Researcher: How can a nanobody cover exposed aromatic rings while also satisfying the acidic side chains beside them, which are costly to take out of water? That is the problem at this site on a KTSC domain-containing protein from Gimesia.

Target sequence: MRFRVFRAFSRLFSRKRDIVNYLSVADGIDFQLRDGTVTPGFRWPDVTRIETYKIDLMVYDEVALRFSTSTGRYEILEGHAAFQDCFAELEQQFGLSPEWYFQVMEQAFETNHRVLYQKAGVGSN

Starting nanobody: QLQLVESGGGLVQAGGSMRLSCAASRNVTNDRVGWHRQAPGKQRELVAKIIFKYQYYADSVKGRFTISRDNTKNTVYLQMNSLKVEDTAVYYCAADDPQEKKQYWGQGTQVTVSS

Co-folded model of the target and the binder:
């Protein structure tokens, strides 16, 4: 009981669950934590997979981007600060035109999950 | 908390042009803003959408319609050229606020294209 609570509590406070926002920087994304500090996040060369989907909130479809990296998976929501910058970064870093955004939006209130990028030889099976 | 008011609809001859306006009660620069239309007996369909500097158009209106935004006036426009009878519908302005995760609709404006 005590050991399980300690391990879960420690990991939760010191890991990505403390991230409250994502900030665009020159070569990637930094994390804004709950206490207001900004720490290094992930960088574009470290991304192995990019997915997009919608979250159906009944009265609003929110678009999400999920970035898989060596350190974890990070979900950037449409309401996060960095989301707008991801349009340009996906185009510049991965050759992805903004059509993915409108394609994921085409069917209202459906997840429309898509894989936009997969680094060769990583998780391909 | 967001009000949208459409204007500019009316009667126009086929081949003509018309400009719709959507006045917002606040700045919508970071919102998804679009035009939808609904003809009698049909489902409402997306016509055009603007987010940041990117625009989307339905295939049926590409090359004829242009969506634009004037952020100093909190207004989104739909310029409709080469109008066809099948463009006849009620046109609705919609805005999606990604921070509050809410969608807002105007009351609609009728566009009637006569042959």
């Amino acid at each position: 009981m005590r050991f399980r609570v300690f391990r879960a509590f420690s990991r939760l406070f010191s890991r990505k669950r403390d991230i409250v926002n994502y900030l665009s920087v020159a070569d990637g994304i930094d994390f804004q934590l709950r206490d207001g500090t900004v720490t290094p996040g992930f960088r574009w060369p470290d991304v192995t997979r990019i997915e997009t989907y919608k979250i159906d909130l009944m009265v609003y479809d929110e678009v999400a981007l999920r970035f898989s990296t060596s350190t974890g998976r990070y979900e950037i929501l449409e309401g996060h600060a960095a989301f707008q910058d991801c349009f340009a970064e996906l185009e510049q870093q991965f050759g992805l035109s903004p059509e993915w955004y409108f394609q994921v939006m085409e069917q209202a209130f459906e997840t429309n999950h898509r894989v936009l990028y997969q680094k060769a030889g990583v998780g391909s099976n | 908390q967001l009000q949208l008011v459409e204007s500019g609809g009316g009667l126009v001859q086929a081949g003509g042009s018309m400009r719709l306006s959507c006045a917002a009660s606040r700045n919508v620069t970071n919102d998804r803003v679009g035009w939808h239309r609904q003809a009698p007996g049909k489902q409402r369909e997306l016509v055009a959408k603007i987010i940041f500097k990117y625009q989307y158009y339905a295939d049926s209106v590409k090359g004829r319609f242009t969506i634009s935004r004037d952020n100093t006036k909190n207004t989104v426009y739909l310029q409709m050229n080469s109008l066809k009878v099948e463009d006849t519908a009620v046109y609705y302005c919609a805005a999606d606020d990604p921070q509050e995760k809410k969608q807002y609709w105007g009351q609609g404006t009728q566009v009637t294209v006569s042959s």

Modeller: All structures and binding effects here come from computation rather than measurement. Numbering is sequential along each chain, not an antibody scheme.

At the start, the binder's CDR2 loop lays Ile51, Phe52, Tyr54 and Tyr56 against target helices bearing Phe87, Tyr101 and Phe102. Arg32 in CDR1 pairs with target Glu78, while CDR3 lies along target Tyr60, Glu62, Glu78 and Gly79.

Researcher: In the binder, what happens with tyrosine 56 to glutamate, lysine 101 to phenylalanine and lysine 102 to valine?

Modeller: A large predicted loss against the start. Binder Tyr56 originally rests on target Phe102, Lys101 forms a salt bridge with target Glu62, and Lys102 only grazes target Tyr60. Giving up both ring packing and a charge pair may be the cost, but the variant has no reliable pose to confirm it.

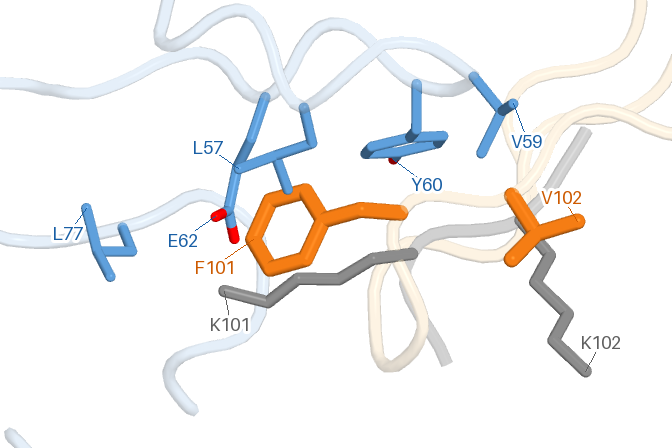
Lysine 101 to phenylalanine and lysine 102 to valine, overlaid on the earlier pose near target Tyr60 and Glu62, with old side chains gray, new ones orange and target residues blue. These views use one predicted model apiece and draw its polar contacts as dashes; a bond that most other predictions lack is treated as absent in the text.

Researcher: And arginine 32 to leucine, aspartate 97 to leucine and lysine 101 to methionine?

Modeller: That variant is a poorer predicted binder. Besides pairing with target Glu78, binder Arg32 hydrogen-bonds to target Tyr60, Tyr101 and the Asp61 backbone, whereas binder Asp97 hardly participates. The new contacts are uncertain, but hydrophobic replacements cannot reproduce the salt bridges of binder Arg32 and Lys101.

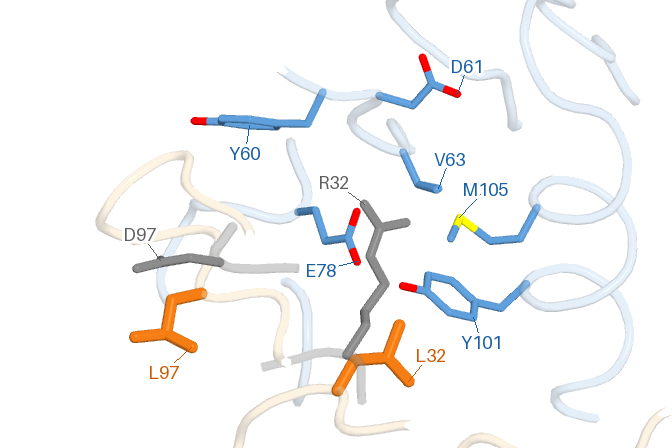
Arginine 32 to leucine and aspartate 97 to leucine, with target Tyr60, Asp61, Glu78 and Tyr101.

Researcher: What about phenylalanine 52 to lysine with proline 98 to tyrosine?

Modeller: It ranks lower than the start, where binder Phe52 lies against target Gln84 and Phe87, and binder Pro98 against target Glu78. Lysine brings charge to an aromatic contact, and tyrosine replaces a compact, rigid residue. Without a dependable pose, either could be responsible.

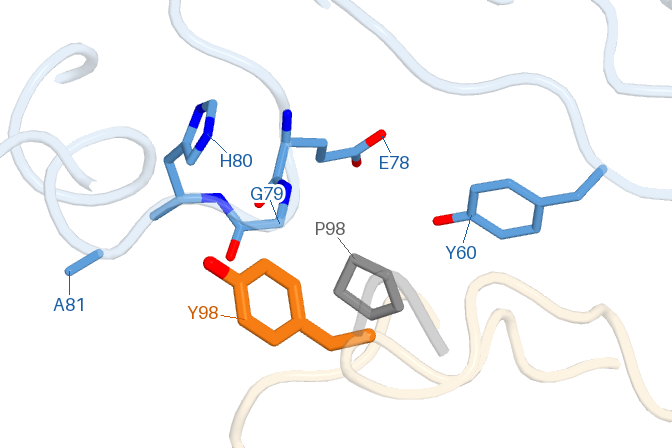
Proline 98 to tyrosine, overlaid on the earlier pose near target Glu78 and Gly79.

Researcher: How does arginine 32 to tyrosine fare with tyrosine 54 to aspartate?

Modeller: It comes out behind in the prediction. Binder Tyr54 normally covers target Phe87, Pro98 and Phe102, a nonpolar surface that probably suits aspartate poorly. Tyrosine at 32 also lacks the charge to pair with target Glu78. Where the new side chains settle is unresolved.

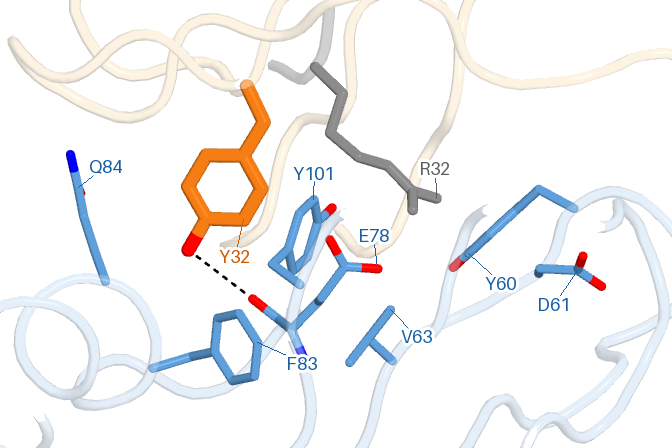
Arginine 32 to tyrosine, with target Tyr60, Asp61, Glu78 and Tyr101.

Researcher: Take isoleucine 51 to tyrosine, proline 98 to tyrosine and glutamine 99 to arginine.

Modeller: Together they give a predicted loss. In the start, binder Ile51 fits against target Tyr101 and Phe102, Pro98 meets target Glu78, and Gln99 hydrogen-bonds to the backbone of target Gly79. Every replacement is larger, so crowding is plausible, though the variant cannot be placed with confidence.

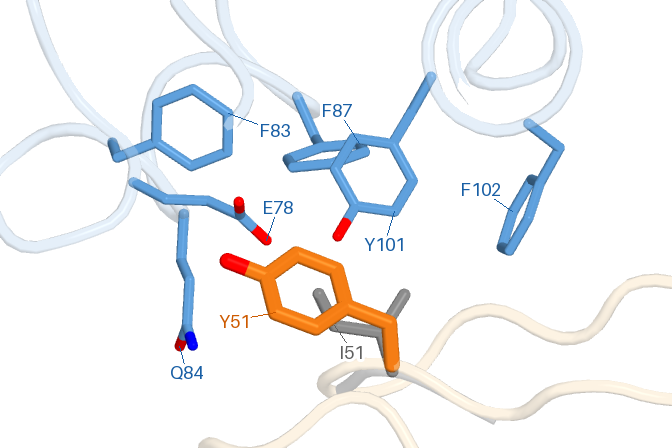
Isoleucine 51 to tyrosine, with target Phe87, Tyr101 and Phe102.

Researcher: What of asparagine 30 to aspartate with isoleucine 51 to proline?

Modeller: The modelled interface deteriorates, and no trustworthy pose emerges. Proline may distort CDR2 and forfeit isoleucine's packing against target Tyr101 and Phe102. Binder Asn30 only brushes target Gln84, but adding negative charge near an acidic site could also hurt.

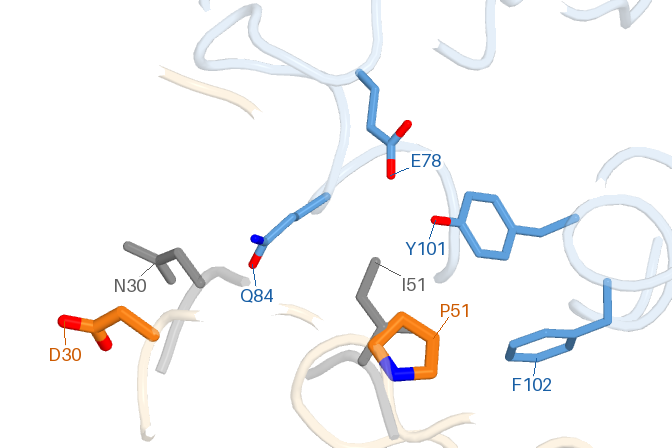
Isoleucine 51 to proline and asparagine 30 to aspartate, with target Gln84, Tyr101 and Phe102.

Researcher: And isoleucine 51 to tyrosine with glutamine 103 to tyrosine?

Modeller: This ranks lower too, with its placement uncertain. Binder Gln103 scarcely reaches target Val59 and Tyr60, so suspicion falls on the more closely packed Ile51. Every variant replacing that isoleucine falls behind, although none changes it alone.

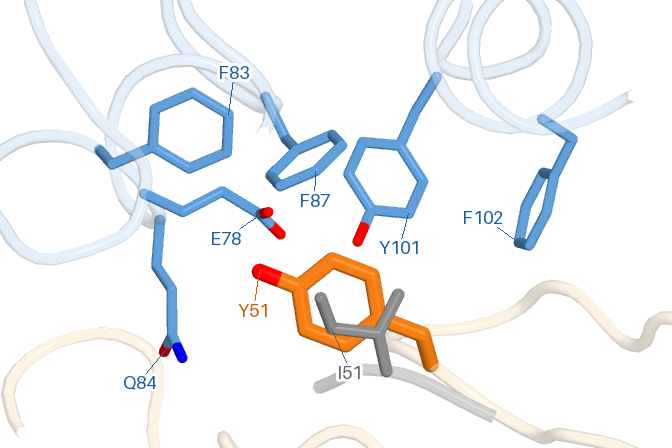
Isoleucine 51 to tyrosine, among target Phe83, Phe87, Tyr101 and Phe102.

Researcher: What follows from tyrosine 54 to arginine and tyrosine 56 to asparagine?

Modeller: A predicted loss. Both binder tyrosines lean on target Phe102, and Tyr54 also reaches target Phe87 and Pro98. The new arrangement is unclear, but removing both rings probably leaves this hydrophobic patch poorly covered.

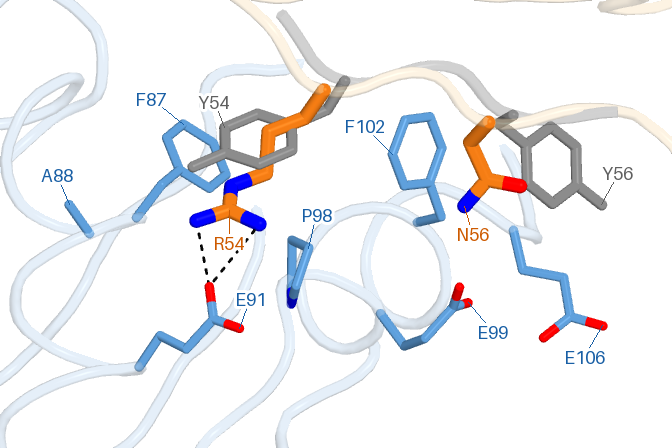
Tyrosine 54 to arginine and tyrosine 56 to asparagine, with target Phe87, Pro98 and Phe102.

Researcher: How about glutamine 55 to threonine with lysine 102 to arginine?

Modeller: The prediction is essentially unchanged. Before and after, binder position 55 just skims target Phe102, and position 102 skims target Tyr60. Neither mutation is kept from this variant.

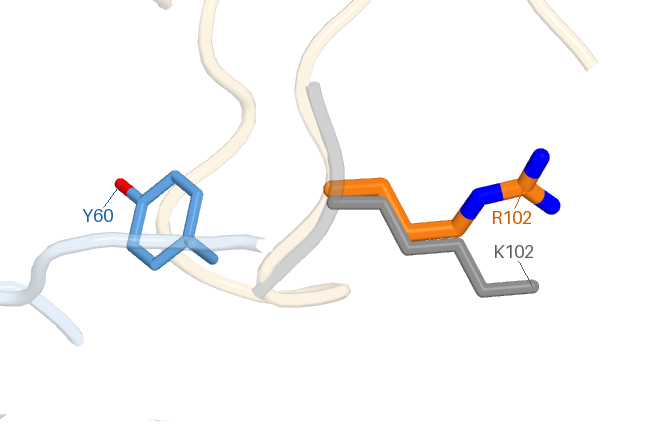
Lysine 102 to arginine, beside target Tyr60.

Researcher: And valine 28 to isoleucine with phenylalanine 52 to leucine?

Modeller: It ranks about level with the start and is set aside. Binder position 28 has no lasting target contact either way. Leu52 meets target Gln84 and Phe87 as phenylalanine does, suggesting that hydrophobic bulk matters more here than aromaticity.

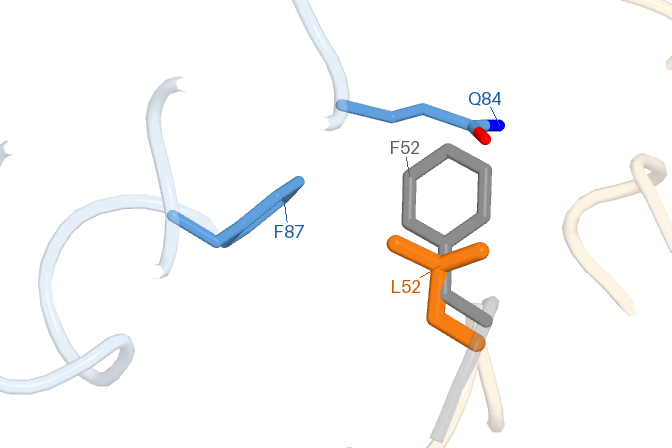
Phenylalanine 52 to leucine, with target Gln84 and Phe87.

Researcher: What do tyrosine 56 to arginine and aspartate 96 to serine do?

Modeller: They make little predicted difference, so the start remains the best design so far. Binder Arg56 retains the packing against target Phe102 and adds a salt bridge to target Glu99, perhaps offsetting the lost ring. Ser96, like aspartate, sits against target Tyr60. An extra salt bridge need not bring a net gain.

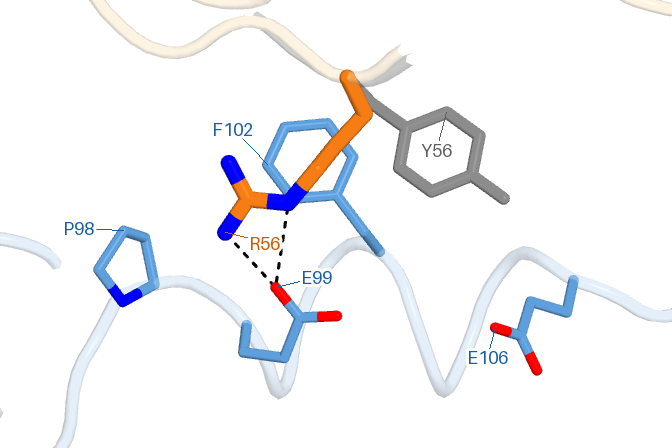
Tyrosine 56 to arginine, with target Glu99 and Phe102.

Researcher: What about aspartate 96 to asparagine with glutamine 103 to arginine?

Modeller: The modelled interface improves, making this the best design so far. Binder Asn96 still rests on target Tyr60 and now hydrogen-bonds to the side chain and backbone of target Asp61. Arg103 packs against target Val59, which glutamine only grazes. Elsewhere, binder Arg32 gains a salt bridge to target Asp61 and Pro98 reaches target Gly79, while Lys101 loses target Leu57.

Replacing a carboxylate with an amide plausibly removes repulsion from target Asp61 and supplies a hydrogen-bond donor. The serine variant also removes that charge without a predicted gain, so the new bonds may matter, though Arg103 could share the credit.

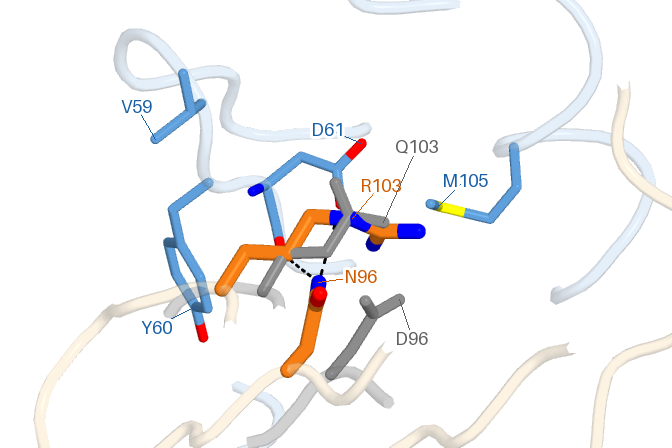
Aspartate 96 to asparagine and glutamine 103 to arginine, with target Val59, Tyr60 and Asp61.

Researcher: On that design, what about threonine 29 to serine and glutamine 55 to threonine?

Modeller: The variant comes out ahead in the prediction, and both mutations are carried forward. The contacts do not explain why: binder position 29 has no persistent partner, and position 55 still only brushes target Phe102.

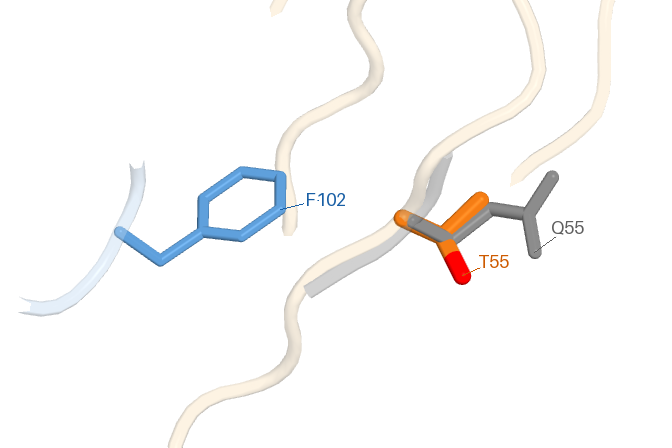
Glutamine 55 to threonine, beside target Phe102.

Researcher: Then asparagine 30 to threonine with lysine 102 to arginine?

Modeller: That is a poorer predicted binder than the best design so far, and it is dropped. Binder position 30 loses its faint contact with target Gln84, while position 102 stays at the fringe of target Tyr60. Such small differences offer no clear explanation.

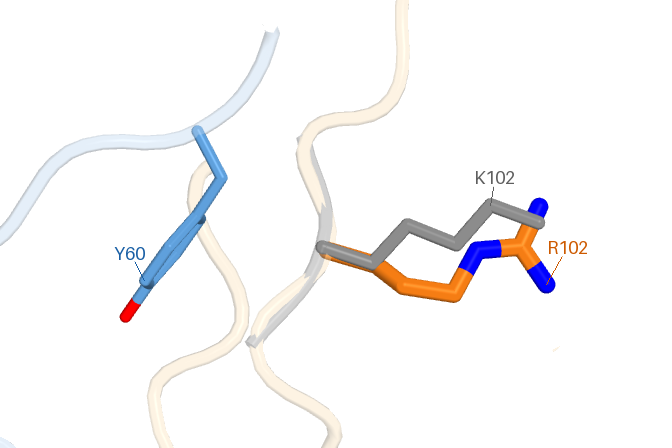
Lysine 102 to arginine, near target Tyr60.

Researcher: And valine 28 to isoleucine, tyrosine 57 to isoleucine and lysine 102 to arginine?

Modeller: A predicted gain, so all three join the best design so far. Binder positions 28 and 57 have no stable target contact before or after, and Arg102 hardly meets target Tyr60, leaving the gain unexplained. Arg102 appears in level, losing and winning variants, so it cannot be credited alone.

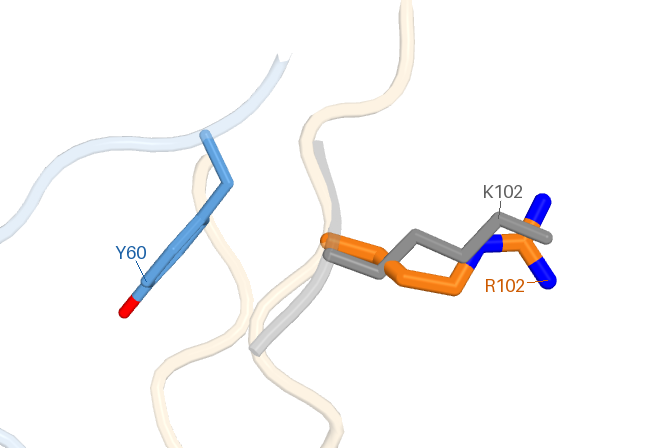
Lysine 102 to arginine, with target Tyr60.

Researcher: What happens with aspartate 97 to glutamate and proline 98 to methionine?

Modeller: The modelled interface deteriorates sharply. Binder position 97 stays marginal to target Tyr60, and Met98 keeps proline's contacts with target Glu78 and Gly79 while adding Glu62. However, binder Gln99 loses its hydrogen bond to target Gly79, and Phe52 loses a contact with target Phe83 present in the best design so far. Proline may hold CDR3 in a useful shape, though its effect is not isolated.

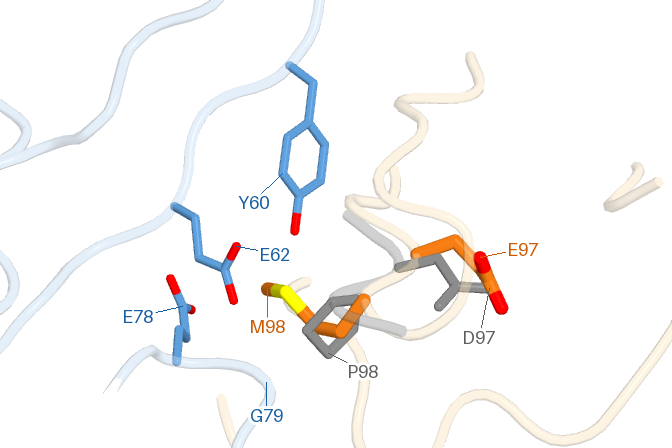
Proline 98 to methionine and aspartate 97 to glutamate, with target Tyr60, Glu62, Glu78 and Gly79.

Researcher: And arginine 32 to lysine with phenylalanine 52 to serine?

Modeller: It ranks far lower, with no reliable pose. In the best design so far, binder Arg32 bridges target Asp61 and Glu78, hydrogen-bonds to target Tyr101 and lies against target Met105. Lysine keeps the charge but lacks the broad guanidinium group that can serve several partners. Serine, meanwhile, is probably too small and polar to cover target Phe83, Gln84 and Phe87. Either mutation could account for the loss.

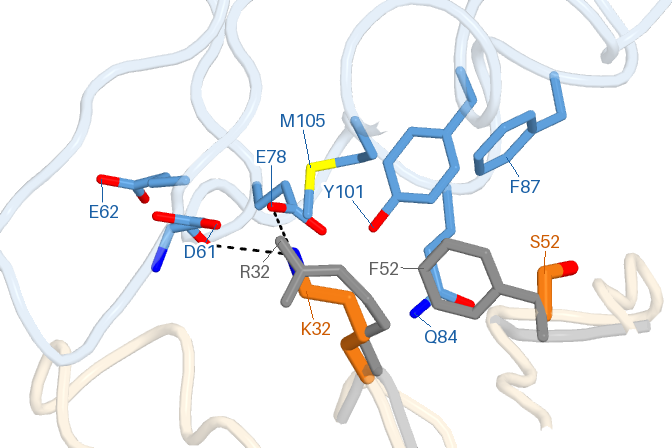
Arginine 32 to lysine and phenylalanine 52 to serine, with target Asp61, Glu78, Gln84 and Phe87.

Researcher: Which design is best overall?

Modeller: The one combining valine 28 to isoleucine, threonine 29 to serine, glutamine 55 to threonine, tyrosine 57 to isoleucine, aspartate 96 to asparagine, lysine 102 to arginine and glutamine 103 to arginine. It is a far better predicted binder than the start, with a confidently modelled interface.

Its sequence: QLQLVESGGGLVQAGGSMRLSCAASRNISNDRVGWHRQAPGKQRELVAKIIFKYTYIADSVKGRFTISRDNTKNTVYLQMNSLKVEDTAVYYCAANDPQEKRRYWGQGTQVTVSS

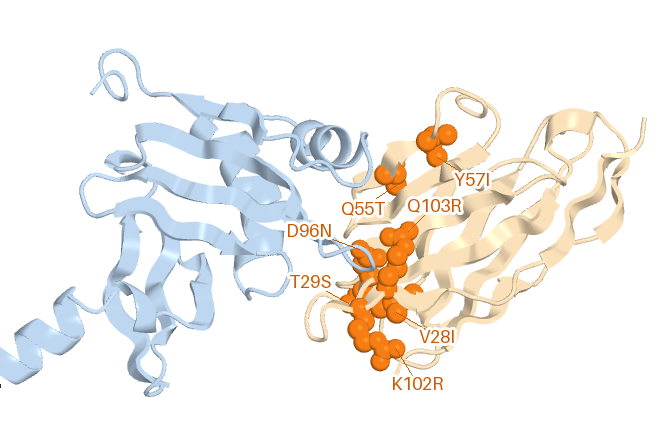
The whole final complex, with the target pale blue, the binder pale orange and side chains that differ from the start as orange spheres.

Researcher: So what does this target want from a binder?

Modeller: The predictions favor hydrophobic cover for its helices, and positive charges and hydrogen-bond donors for its acids. Because the mutations come in groups, individual preferences are inferences.

In CDR2, they favor Ile51, Phe52, Tyr54 and Tyr56 over the target's aromatic rings, with leucine apparently tolerated at 52 and arginine at 56. On the acidic side, they favor binder Arg32 between target Asp61 and Glu78, a neutral amide at 96 facing target Asp61, and Lys101 paired with target Glu62. Compact binder Pro98 and hydrogen-bonding Gln99 suit the target's loop at Glu78 and Gly79.

The predictions argue against replacing binder Arg32, even with lysine, or making 101 hydrophobic. They also disfavor tyrosine or proline at 51, charged or small polar residues at 52, charge at 54, glutamate or asparagine at 56, and bulky replacements for proline at 98.